Binder side chains at a greasy strand edge of a DUF1618 protein

This site poses two chemical problems at once. A β-strand of the target offers backbone groups that need hydrogen-bond partners, while the methionine, tryptophan, leucine and valine side chains around it need nonpolar cover. Polar loops border the patch, so a binder has to accommodate those as well.

The target is a DUF1618 domain-containing protein from Triticinae: MDLMLWVDLACGILALDTSGLLLQRRPELRYGPLPDECQSPGNNGLARERCVGVSEGMVRFLEISNYERIRLWTLVDIGTGGWTLDHQLDLENLWDEDGFKAMGLPNDCPAVAFIHREHATMAYFFQESQLFHVDMSTGKFMDVQYFMMNNPPADYHSSRFVRPWKLPQSLFSG

The starting design is a minibinder of 66 residues: GKRVKVKRLLSVERFDDEEGIRYEIEADLIDDDGEPFPVIFTRWDDGSLTADKPIDDENFYPLSIR

Structure prediction before any mutation:
Amino acid sequence: MDLMLWVDLACGILALDTSGLLLQRRPELRYGPLPDECQSPGNNGLARERCVGVSEGMVRFLEISNYERIRLWTLVDIGTGGWTLDHQLDLENLWDEDGFKAMGLPNDCPAVAFIHREHATMAYFFQESQLFHVDMSTGKFMDVQYFMMNNPPADYHSSRFVRPWKLPQSLFSG
Amino acid sequence: GKRVKVKRLLSVERFDDEEGIRYEIEADLIDDDGEPFPVIFTRWDDGSLTADKPIDDENFYPLSIR
Repeated sequence: MDLMLWVDLACGILALDTSGLLLQRRPELRYGPLPDECQSPGNNGLARERCVGVSEGMVRFLEISNYERIRLWTLVDIGTGGWTLDHQLDLENLWDEDGFKAMGLPNDCPAVAFIHREHATMAYFFQESQLFHVDMSTGKFMDVQYFMMNNPPADYHSSRFVRPWKLPQSLFSG
Repeated sequence: GKRVKVKRLLSVERFDDEEGIRYEIEADLIDDDGEPFPVIFTRWDDGSLTADKPIDDENFYPLSIR
């Protein structure tokens, strides 16, 4: 499958199927709205709370609802905006995890970072200068990474890290 | 900040030349002021994406699937 997507974190995803260009067929354009309960037209500040990415070959939507709950959705039909809610996790449960407490961070809402390209249940978040990830299927805090950037922004959010990442191998060592 | 969306696509072409294999998509974007402006998005063979103009909307970004 060969797609170009334009994400609007407030409303939906415009998809262009480029698979037929080698066969000189017209590319097909489809629009997939976000789940009805996630529609937020007019809102222009959603990059801290939301990201859309490709993981395990599917379009995934990671969002924090009401500063209370992390939800992970999968797009199952672009043409109808058919989404399934695969997992959710209350932030209070995350804050109770021993791994989270060991970070020494306050029980504040993190910013959404990205979804692991190869493991669709692994969701990544920023809080202060730390990047941590959670297994959404178990609700388990997995690990944290401190990072430094040459010119770090004052605020981290998904729009600056949406690109598929090739994660450091150290994230997978025990 | 402004909100940006795709108003329409103007052209979609595949190139295979000295610069490499790539797709170039020219799209008319529209912002809160209602003025359309064309942007050329390029998807490179390694999956990276570039645009010929800056887009200053944190809610809006391209992705690719291969």

All structures and outcomes here are computed rather than measured, and real binding may differ.

In the starting model, binder Y61, L63 and I65 on strand 5 pair their backbones with target V7, L5 and L3. Side chains from the other strands cover target M4, W6 and L16, and binder R43 forms a salt bridge with target D2. Each round is compared with the parent, meaning the best design so far.

Round 1 combines V6→L on binder strand 1 with R43→V on strand 3, and comes out far behind in the prediction. In the parent, V6 rests against target W6 and L14, while R43 pairs with target D2. The variant cannot be placed reliably on the target, so its contacts are unknown. Valine cannot keep the salt bridge, and the larger leucine may crowd its neighbours, so either mutation could be responsible.

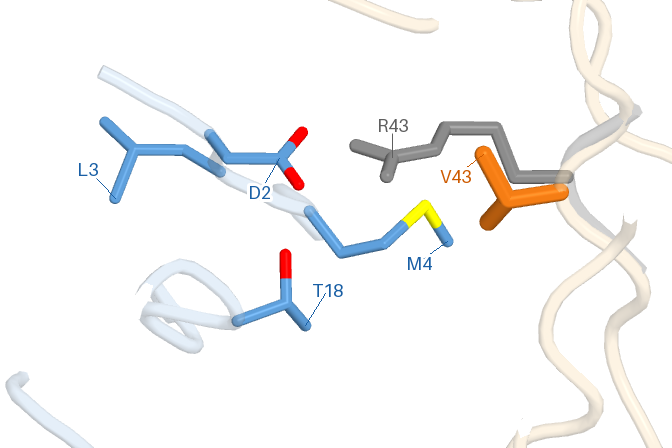
Binder R43→V is laid onto the parent's pose near target D2, L3, M4 and T18, with the old side chain gray, the new one orange and target residues blue. Dashes in these pictures mark polar contacts in a single prediction; only those that persist from model to model count as bonds in the text.

Round 2, with L9→P and Y61→F, gives a much poorer predicted binder. Binder L9 on strand 1 normally touches target W6, L16 and L29. Binder Y61 lies against target V7, L9 and V162 and hydrogen-bonds to the backbone of V52. No dependable complex emerges for the variant. Proline tends to disrupt strands and phenylalanine lacks the tyrosine hydroxyl, which makes both plausible causes.

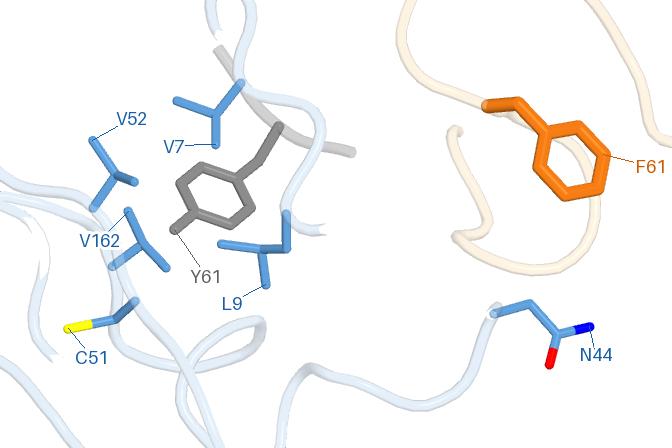
Binder Y61→F is overlaid on the parent's pose beside target V7, L9, V52 and V162.

Round 3 makes the single mutation I65→L, and the design is predicted to bind much more weakly. Besides pairing with the target backbone, I65 nestles among target L3, L5 and V54. With leucine, the binding geometry becomes uncertain. The two residues are the same size, but isoleucine branches closer to the backbone and favors strands more, so shape or strand preference probably matters here.

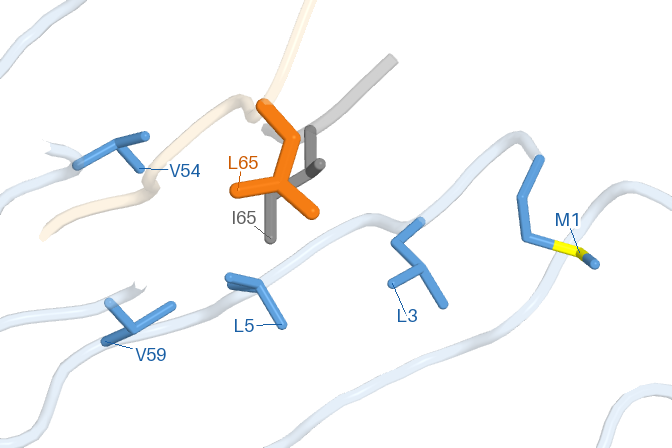
Binder I65→L is shown with target L3, L5, V54 and V59.

In round 4, R3→K and R43→N together fall far behind in the prediction. Binder R3 sits in a loop against target N44, and the variant has no trustworthy pose to compare with it. Lysine keeps the charge at position 3, whereas asparagine removes the charge facing target D2. That makes R43→N the likelier cause, although the pair does not isolate it.

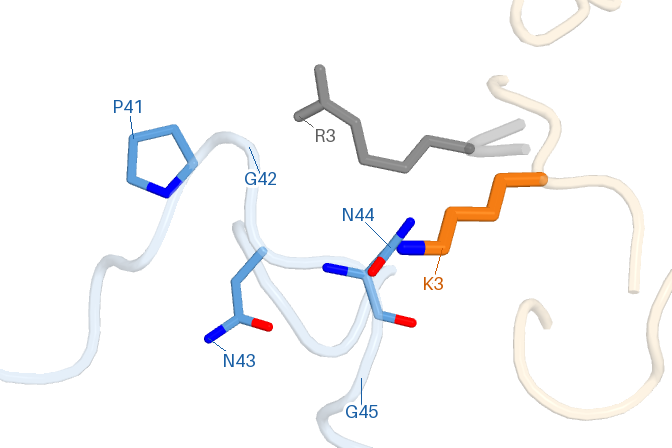
Binder R3→K is placed on the parent's pose beside the target loop from P41 to G45.

Round 5 tries Y61→H alone, which makes a far poorer predicted binder. Its position on the target is unresolved. Histidine is smaller and more polar than tyrosine, so it would probably cover target V7 and L9 less well and fall short of the V52 backbone. Since histidine can still pair through its main chain, the side chain itself seems important.

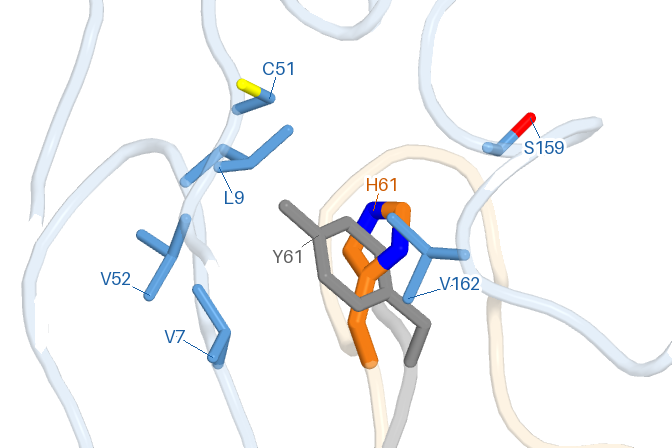
Binder Y61→H appears among target V7, L9, V52 and V162.

Round 6 pairs F41→Y with N59→D, and predicted binding is much weaker. In the parent, F41 on strand 3 covers target M4 and W6. Binder N59, in the loop before strand 5, hydrogen-bonds to the backbone of target L9, N43 and L46. The variant finds no convincing pose. Tyrosine may push a hydroxyl into greasy surroundings, and aspartate replaces a hydrogen-bond donor with a negative charge.

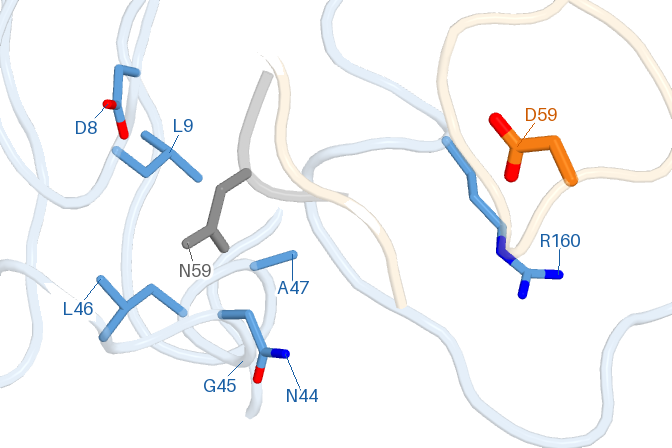
Binder N59→D is superimposed on the parent's pose near target L9, N44, L46 and A47.

With R3→I and R14→D, round 7 lands far behind the parent in the prediction. These arginines touch target N44 and L22 respectively, the latter from strand 1. Both replacements shorten the reach and make the binder more negative overall. Either effect could matter, but with no reliable model of the new contacts, the cause stays open.

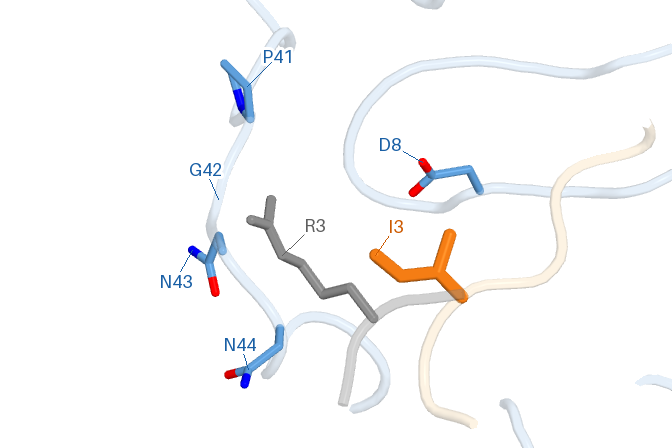
Binder R3→I is laid onto the parent's pose near target D8, G42, N43 and N44.

Round 8 introduces F60→V on strand 5 and is predicted to bind far more weakly. The parent's phenyl ring leans on target W6, while the valine variant has no well-defined placement. Valine suits a strand, so the loss more likely reflects the missing aromatic surface against the tryptophan.

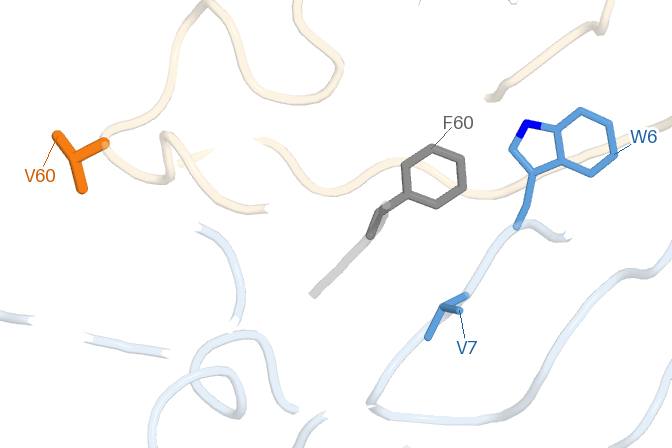
Binder F60→V is overlaid on the parent's pose next to target W6 and V7.

Round 9 combines Y23→L with R43→F, giving a much poorer predicted binder. Binder Y23 on strand 2 hydrogen-bonds to target D2 and touches T18 and L21. The new pose is too uncertain to interpret, but neither replacement can offer a polar side-chain contact. Leaving target D2 without its partners is a plausible explanation.

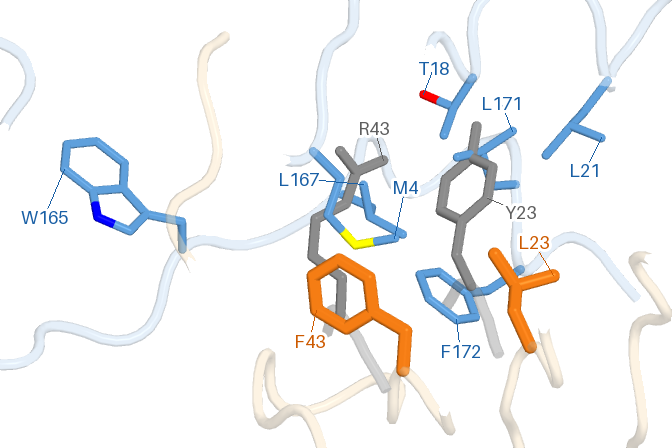
Binder Y23→L and R43→F are shown with target residues including M4, T18, L21 and W165.

Round 10 tests F41→W, which comes out far ahead in the prediction and becomes the parent. Tryptophan touches the same target residues as phenylalanine, M4 and W6, and binder R43 gains a hydrogen bond to the backbone of target L3. The broader ring probably fills the space over this patch better and may help settle the neighbouring arginine.

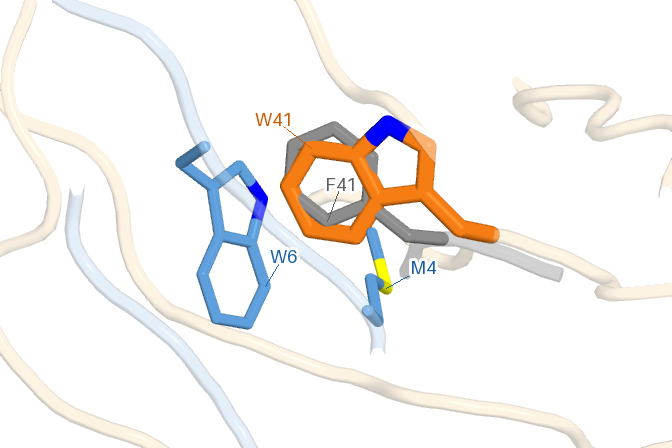
Binder F41→W is shown against target M4 and W6.

Round 11 adds I25→M to the W41 parent, and the result is predicted to bind more weakly. From strand 2, isoleucine contacts target M4, W6 and L16. Methionine keeps M4 and L16 but loses W6. That loss, perhaps with the cost of ordering a more flexible chain, could explain the result, and I25 stays.

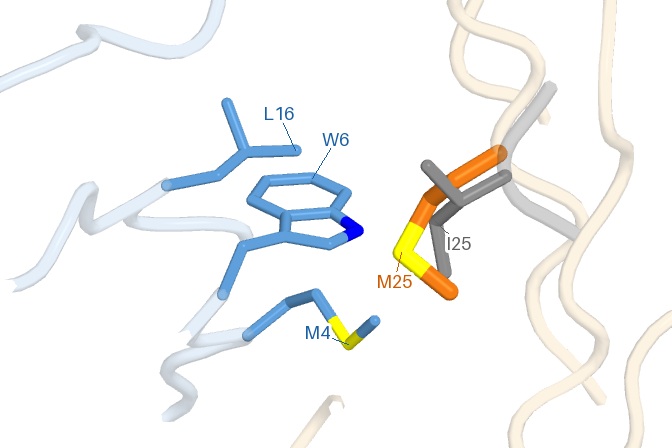
Binder I25→M is shown beside target M4, W6 and L16.

In round 12, E58→R puts the design far behind in the prediction. This loop glutamate only grazes target L9, A47, H157 and R160 in the parent, and the variant has no settled pose. Such light contacts do not explain so large a drop, though repulsion between the new arginine and target R160 is one possibility.

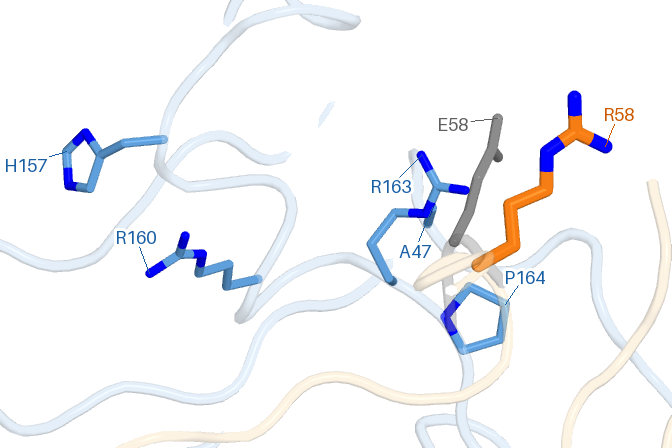
Binder E58→R appears with target A47, H157, R160 and R163.

Round 13 makes L49→I on strand 4, yielding a better predicted binder that is carried forward. Binder L49 touched target M4 in the starting design but has no consistent target contact in the W41 parent. Isoleucine reaches M4, probably because its branching fits the available space better. Elsewhere, binder Y23 regains its hydrogen bond to target D2, and binder R3 and E58 pick up contacts with target G42 and A47 respectively.

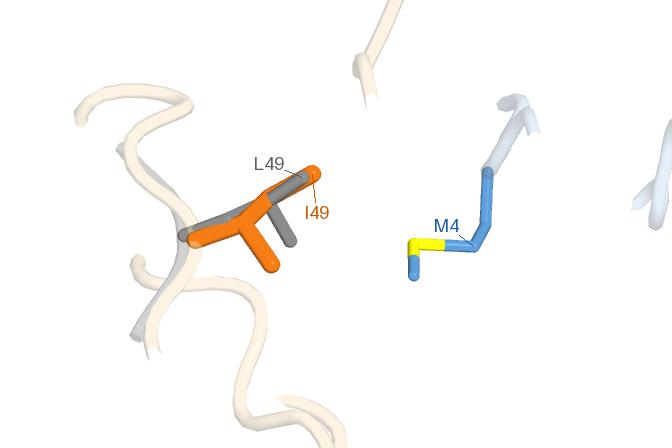
Binder L49→I is shown next to target M4.

Round 14 tries R43→K and comes out about level in the prediction, so the parent keeps arginine. Lysine preserves the salt bridge to target D2. It gives up arginine's hydrogen bonds to target T18 and the L3 backbone, and lies against L3 and M4 instead. This suggests that a long, positive side chain matters more than the exact hydrogen bonds. The setbacks with valine, asparagine and phenylalanine agree, although each came with another mutation.

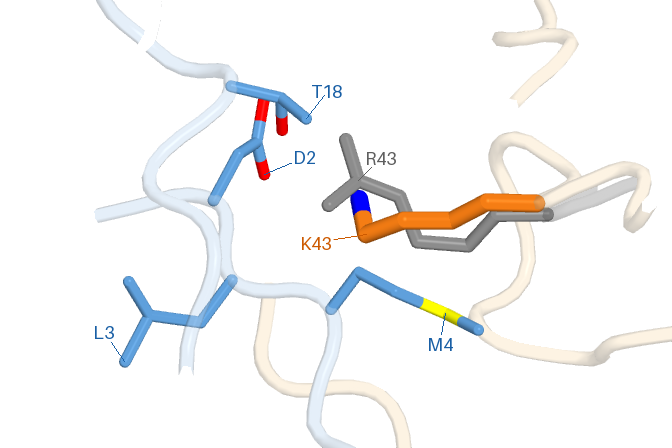
Binder R43→K is shown among target D2, L3, M4 and T18.

Round 15 brings A51→Q together with N59→Y, and is predicted to bind much more weakly. Binder position 51 on strand 4 makes no lasting target contact either way. Binder Y59 keeps the backbone pairing with target L9 and still touches N44, but loses asparagine's hydrogen bonds to the backbone of target N44, L46 and A47. Those losses point to position 59, though glutamine could also disturb the binder's own fold.

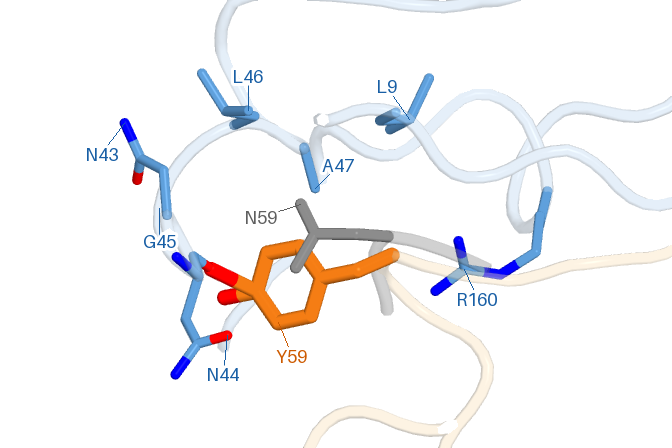
Binder N59→Y is shown near target L9 and the loop from N43 to A47.

Round 16 combines Y23→L with A27→L, both on strand 2; the design is predicted to bind more tightly, and both are kept. Binder L23 still touches target T18 but loses D2 and L21. Binder L27 reaches target W6 and L29, where alanine made no regular contact. Binder R43 and N59 gain packing against target M4 and L9 respectively, and binder S64 hydrogen-bonds to the target L3 backbone. Meanwhile, binder R3, V6 and W41 lose touch with target G42, W6 and M4 respectively.

The added nonpolar cover at position 27 plausibly outweighs the losses, but neither mutation was tested alone. Y23→L also appeared in round 9, so its presence here shows why a poor pair need not rule out both its members.

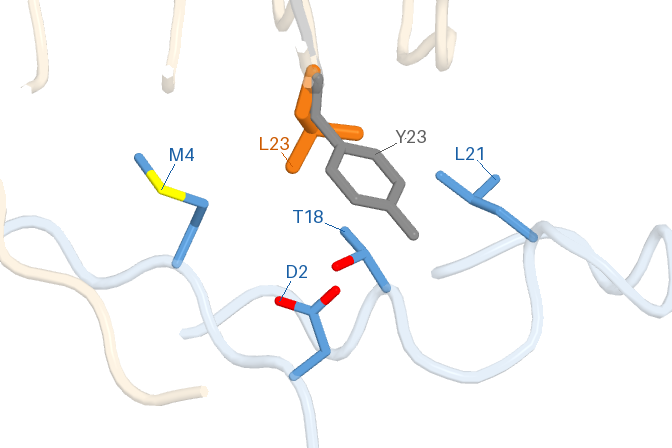
Binder Y23→L is shown with target D2, M4, T18 and L21.

The best design overall carries Y23→L, A27→L, F41→W and L49→I. It comes out far ahead of the start in the prediction, with a confidently modelled interface.

Its sequence is: GKRVKVKRLLSVERFDDEEGIRLEIELDLIDDDGEPFPVIWTRWDDGSITADKPIDDENFYPLSIR

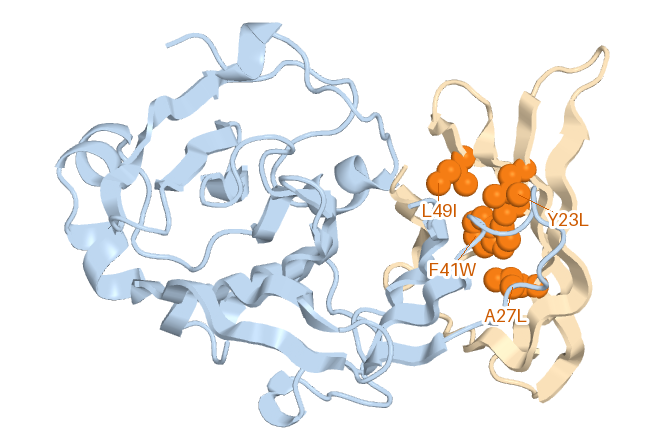
The whole final complex shows the target in pale blue and the binder in pale orange, with side chains that differ from the start as orange spheres.

For this target, the predictions favor a binder strand paired along target L3, L5 and V7, with closely fitted side chains. On the binder, that means an aromatic ring at 60, tyrosine at 61 and isoleucine at 65, with L63 also in contact but never varied. Over the target's M4, W6, L16 and L29, they favor tryptophan at binder position 41 and isoleucine at 25 and 49. Leucines at 23 and 27 are supported as a pair.

At the polar rim, the predictions favor arginine or lysine at binder position 43, facing target D2. Asparagine at binder position 59 also looks worth keeping against the target loop, though that evidence comes from paired mutations. They argue against arginine at binder position 58, smaller side chains at 60 or 61, methionine at 25 and probably proline within a strand. Even leucine and isoleucine should not be treated as interchangeable here, since isoleucine gives the better predicted binder at both 49 and 65.